User: How can a small binder cover a site that mixes exposed strand backbone, hydrophobic patches and charged loops? The target is an Immunity MXAN-0049 protein domain-containing protein from Phyllobacteriaceae.

Target sequence: MVTDRYPELEKMLDAGARRIPWWRRPIKALHVTETDDRQTRRTVDAPWMGSHGLVVKPAARAVLEPLFGAAAQFVPVRGTPYPGLDYVHVHHLVNVLDEERSEIVYFTPGADILEITRHVFLPEIASAGPVFKLSRLPRGSIFLRDDVVEAILTSNLTGFAFEKVWSNVE

Starting 65-residue minibinder: PPKLRIYKAALPPSSPGVKIIRVRITFKSGTVLELDIEEAEADVRVAFIIADHPNSEVESVEEIP

Computed backbone of the complex, before any changes:
């Protein structure tokens, strides 16, 4: 029942580490059956699609595309009253989470991760690059190196918030 | 070693006046997840959770007080 409401989202989530090919574009918006976007989100540079889908206007794409480089694909979105939106598909998946030392909520013991409440990373994080997702959570959060975050914050783009989740200096 | 900090991208805080509801997801495994979410995003958030975990079928989804 839930899957019947969001078929385009299912296609995006199935991509994982793969690039989304051109014949699966543009992506239909999550709220296509609703006629209105939220007013606050419509006025920002990164209005997001739900709580998980980073979606950006042209001004934000212009900043993010060089910063994200080969780690991300910008995929046009349709079915909203605001044109020019791109979904940010981060397909650089890395296995850098230290599951032994992190605080993790699982769906079932020793199985799929539901939520990470405290992040600890393996030493390999040093080579993870500027932007990535965790291979354990291909549909999860976008992680960013501090220099990328600084560049976004100094660009005066709106609609972004960042949470520091780990540091090697303590 | 050089300083390194990792961030995650997140939605900005909800605007004033946005309705927040509490939702309980019960999985057939017996695992229970409770979360506070914007009412307008509840269906999407639940869809992400379910789709990310195809091995754990949902028993119920309830709005709770």

Reply: It needs to pair with the backbone, cover the hydrophobic groups and give nearby charges suitable partners. All structures and binding outcomes here come from prediction, not measurement. Each trial is compared with the parent sequence, the best design up to that point.

User: What does K3L do in the binder's N-terminal loop?

Reply: The calculation is indifferent to it. Leucine rests against target V169 just as lysine does, suggesting that the charge matters little here.

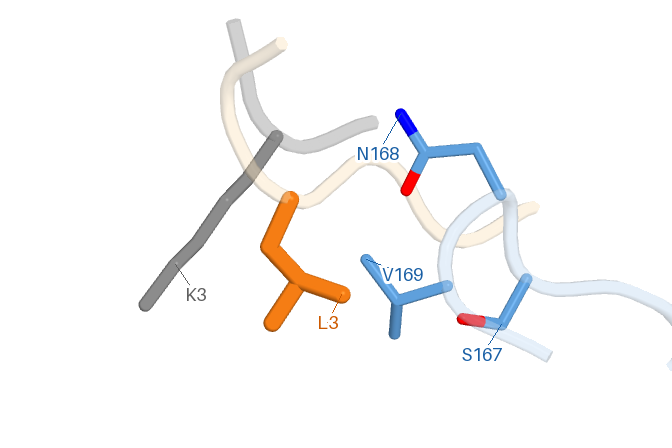
K3L is shown with target S167, N168 and V169, with the old side chain gray, the new one orange and target residues blue. In every panel, a dashed line is a polar contact in that particular model; the text counts only contacts that most of the models share.

User: And N55L, in the loop after the binder's helix?

Reply: It is neither favored nor disfavored. Asparagine only grazes target D112, and leucine finds no lasting partner.

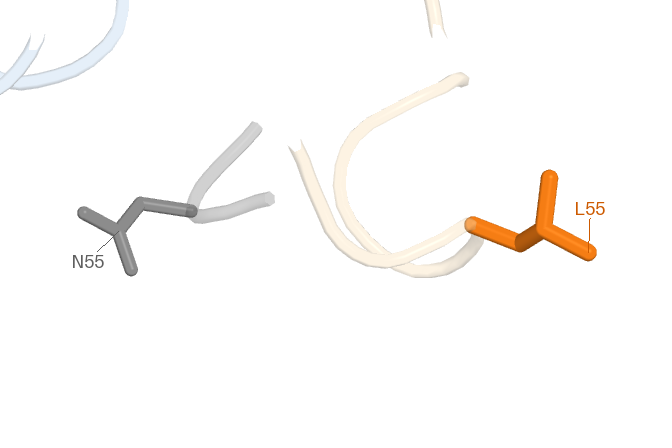
N55L is shown with the old binder laid onto the new pose.

User: What about L35R, in the third strand?

Reply: This replacement is favored by the calculation and enters the parent sequence. Leucine has no consistent target contact, whereas arginine forms a salt bridge with target E115, so length and positive charge probably both help. Binder E41 and V44 also gain contacts with target T35 and H31, respectively.

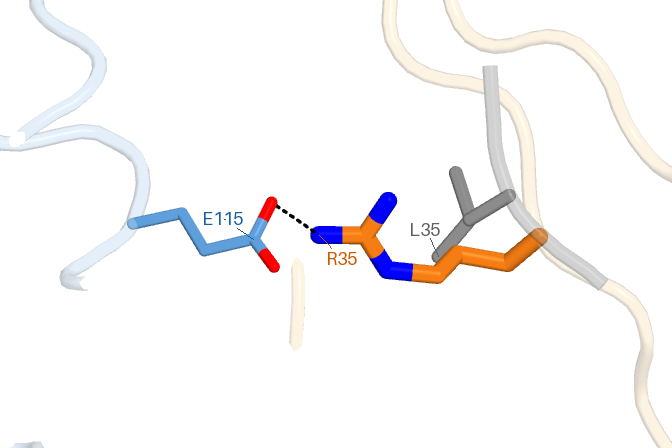
L35R is shown with target E115.

User: How does D52E fare in the helix?

Reply: The calculation strongly favors it, and it is carried forward. Aspartate touches and hydrogen-bonds to target H52. Glutamate gives up that bond here but lies against target H52, R139 and G140. The charge is unchanged, so the extra methylene's reach toward the arginine-bearing loop is a plausible cause. Binder V46 also comes to touch target V2.

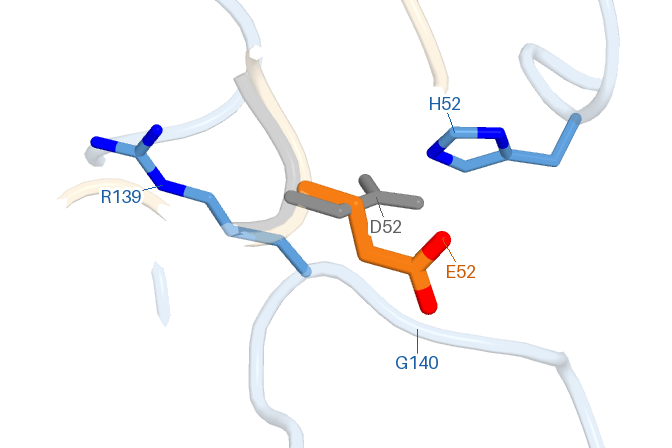
D52E is shown with target H52, R139 and G140.

User: And V46K, in the same helix?

Reply: It is disfavored, so valine stays. Lysine loses valine's contact with target V2 and finds no steady substitute, while the hydrogen bond from binder T31 to the backbone of target F107 also disappears. A charged side chain seems poorly suited to this small hydrophobic contact.

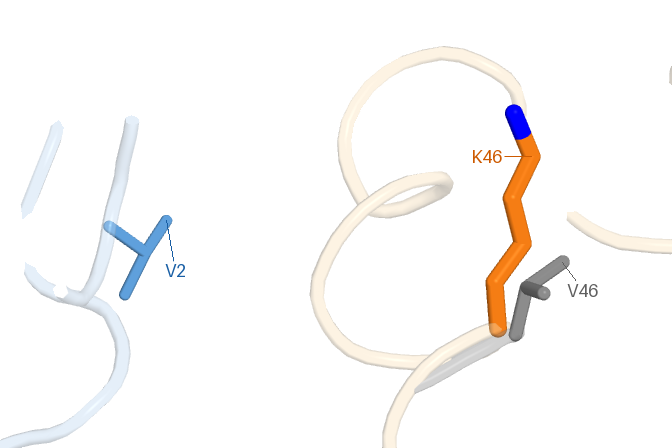
V46K is shown with target V2.

User: What happens with the loop replacements S15P and S56H together?

Reply: The pair is favored, and both join the parent sequence. At binder position 15, serine only brushes target T40, while proline sits against T40 and R41. At position 56, histidine keeps serine's contact with target F107 and adds a hydrogen bond to D112, as binder N55 loses its own. Proline may stiffen its loop and histidine may offer better reach, but neither can be credited alone.

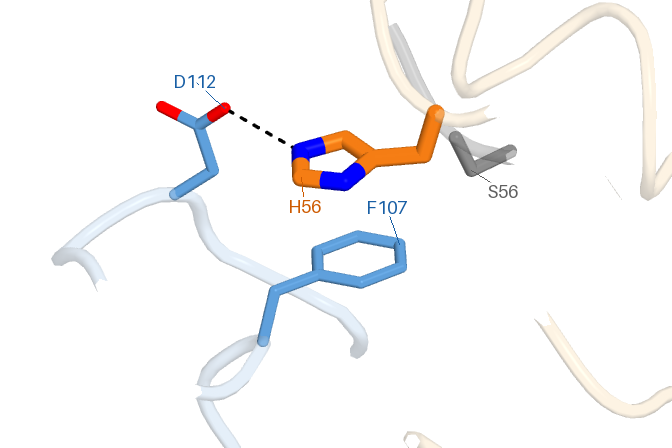
S56H is shown with target F107 and D112.

User: What about V32T, in the third strand?

Reply: The calculation has no preference. Both similarly shaped side chains merely skim target L114, and valine is retained.

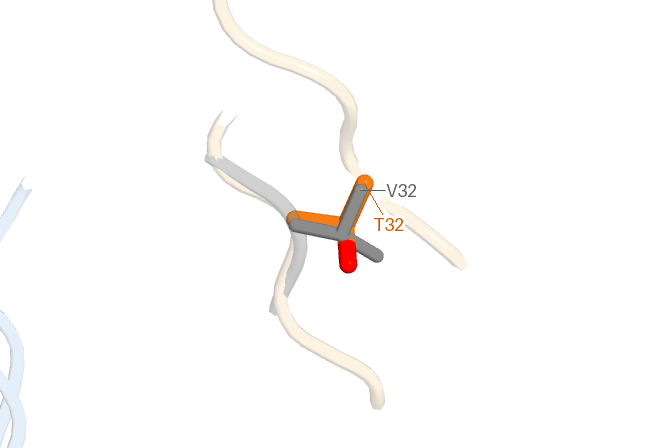
V32T is shown in close-up.

User: How do R35Y in that strand and V44H in the helix fare together?

Reply: They are strongly disfavored, and neither is kept. Tyrosine loses the salt bridge to target E115. Histidine still meets target Y6, L30 and G50 but loses valine's contact with H31. The cost could come from the missing charge pair, a larger polar ring in a mostly hydrophobic spot, or both.

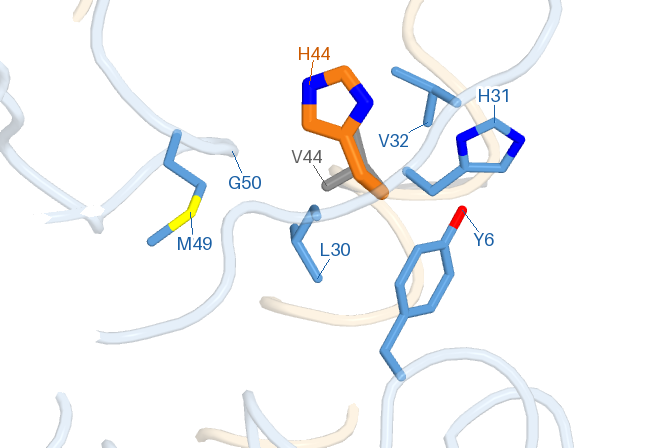
V44H is shown with target residues including Y6, L30, H31 and G50.

User: What does I6F do in the first strand?

Reply: It comes out level with the parent sequence, which stands. Phenylalanine keeps the backbone hydrogen bonds to target V165 and W166 and the contacts with F121 and I125, while trading F143 for F132, L144 and R145. This hydrophobic patch apparently accommodates either shape.

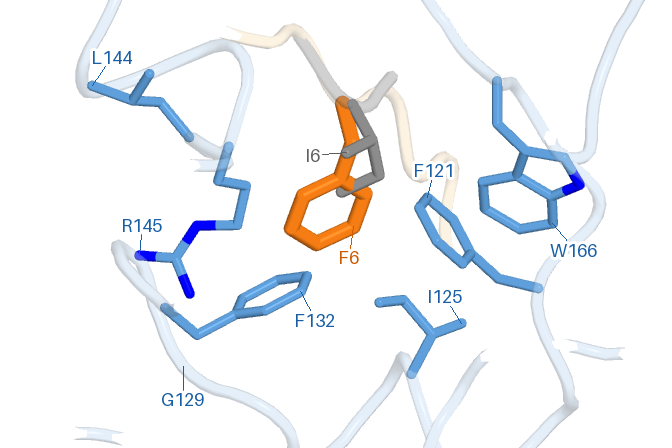
I6F is shown with target residues including F121, I125, F132 and W166.

User: And Y7W beside it?

Reply: Neither ring is favored over the other, so tyrosine stays. Both residues pair with the backbone of target L144 and lie against D146, V149 and F162 through K164. Tryptophan adds a hydrogen bond to target D146 while binder R5 loses one, which may even things out.

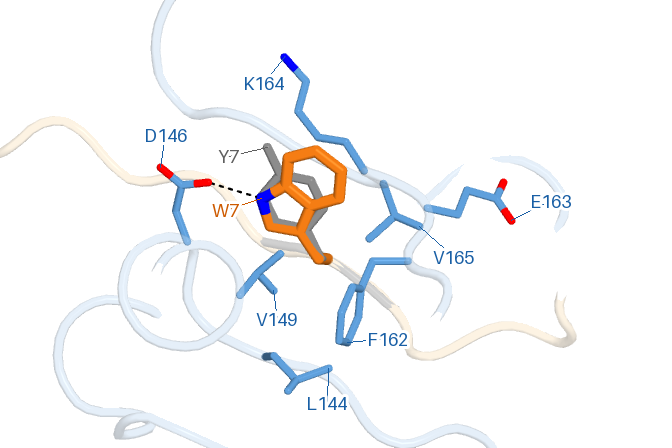
Y7W is shown with target residues including L144, D146, V149 and F162.

User: What about L4A, just before that strand?

Reply: The calculation treats it as about equal, and it is not adopted. Alanine loses leucine's contacts with target I125 and R145 but still touches W166 and hydrogen-bonds through its backbone to N168. The backbone may matter more than side-chain bulk here.

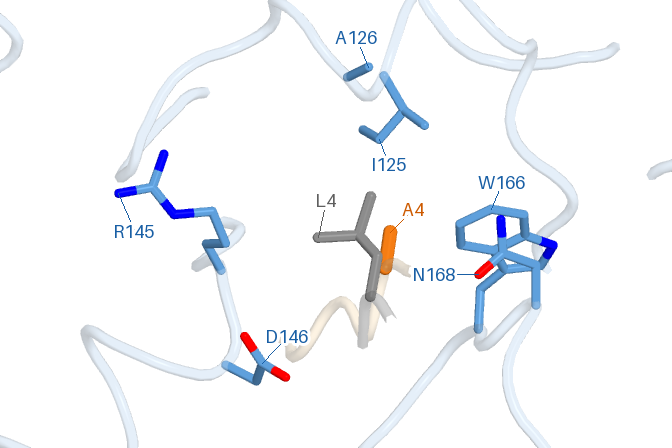
L4A is shown with target residues including I125, R145, W166 and N168.

User: How about P12E with P13R, in the loop after that strand?

Reply: Together they are neither favored nor disfavored, and both prolines remain. Glutamate keeps proline's contact with target G159, adding a hydrogen bond to its backbone and a salt bridge to R42. Arginine just brushes target R41, where proline has no steady partner. The contacts alone do not explain why these additions bring no gain.

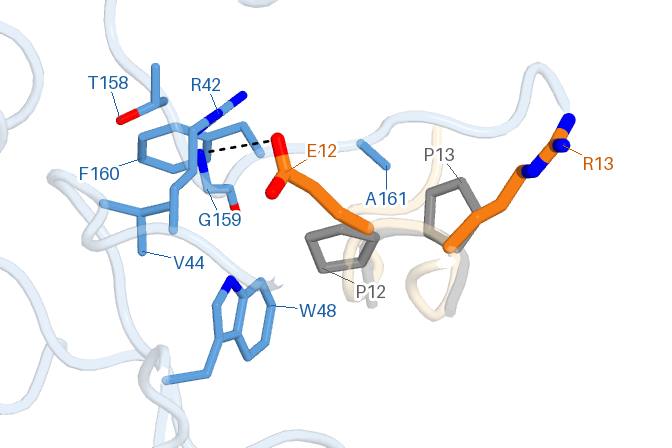
P12E and P13R are shown with target residues including R42, W48 and G159.

User: What does K8M do in the first strand?

Reply: It makes no real difference to the calculation, so lysine stays. Methionine loses the salt bridge to target E163 but keeps the backbone pairing, still touches S141 and F143, and adds V165. Hydrophobic contact may compensate for the lost charge.

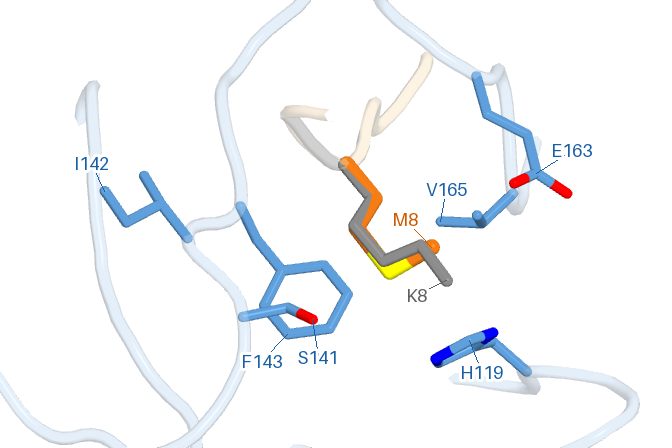
K8M is shown with target residues including S141, F143, E163 and V165.

User: And R5Y, in the same binder strand?

Reply: The calculation strongly disfavors it, and arginine is kept. Arginine pairs with the backbone of target D146 and lies against K164. With tyrosine the pose shifts: it pairs with target L144 and takes the site that binder Y7 occupies in the parent sequence, while binder K3 pairs with target D146. The strand appears to slip by two residues, perhaps because the new tyrosine competes for that site.

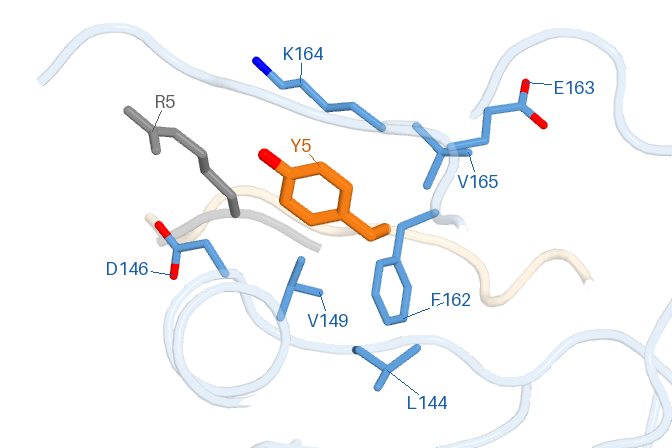
R5Y is shown with target residues including L144, D146 and F162, with the old binder laid onto the new pose.

User: What about A51S in the helix?

Reply: The calculation leans neither way, and alanine remains. Both residues touch target L9 and hydrogen-bond through their backbone to R139, so the hydroxyl seems to add little.

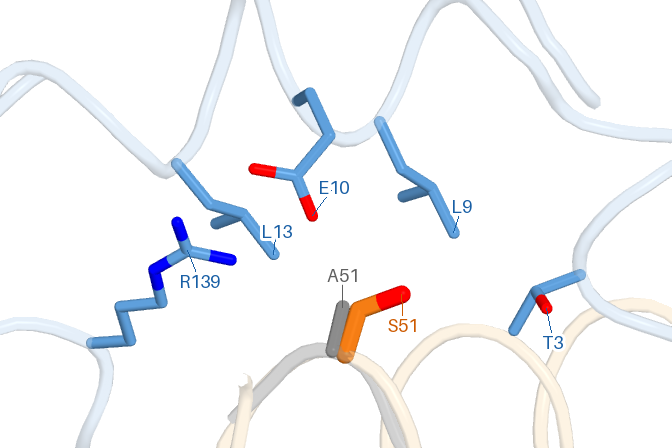
A51S is shown with target residues including L9 and R139.

User: And K8R in the first strand, with H53F just past the helix?

Reply: This pair ties with the parent sequence and is not carried forward. Arginine reproduces lysine's contacts, including the salt bridge to target E163. Phenylalanine touches target F107 and L114 as histidine does, but lacks its hydrogen bond to the L114 backbone. The largely preserved contacts may explain the tie.

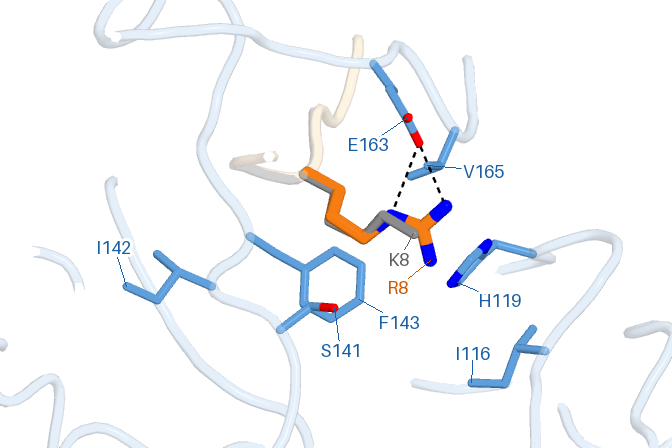
K8R is shown with target residues including S141, F143 and E163.

User: Which design is best overall?

Reply: The one carrying S15P, L35R, D52E and S56H. The calculation strongly favors it over the start and predicts its interface with confidence.

Its sequence is: PPKLRIYKAALPPSPPGVKIIRVRITFKSGTVLERDIEEAEADVRVAFIIAEHPNHEVESVEEIP

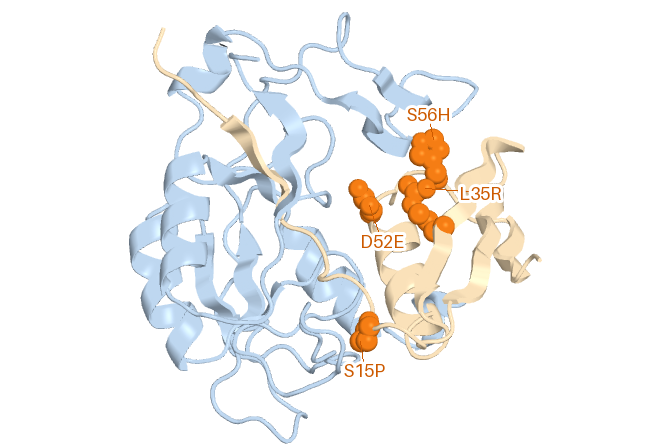
The whole final complex is shown with the target pale blue, the binder pale orange and side chains that differ from the start as orange spheres.

User: What does this target want from a binder?

Reply: The predictions favor binder residues 4 to 10 pairing in register with the target backbone, with a bulky hydrophobic residue at 6, an aromatic at 7 and a long side chain at 8. In the helix, they favor nonpolar contact through V44, V46 and F48, although F48 is never varied and V44 changes only in a pair.

Around that core, they favor arginine at binder position 35 for target E115, and glutamate at 52 near target H52 and R139. Proline at 15 and histidine at 56 are favored together.

They argue against tyrosine at binder position 5, lysine at 46, and tyrosine at 35 combined with histidine at 44. Larger rings at 6 or 7 are tolerated but bring no clear gain in predicted binding.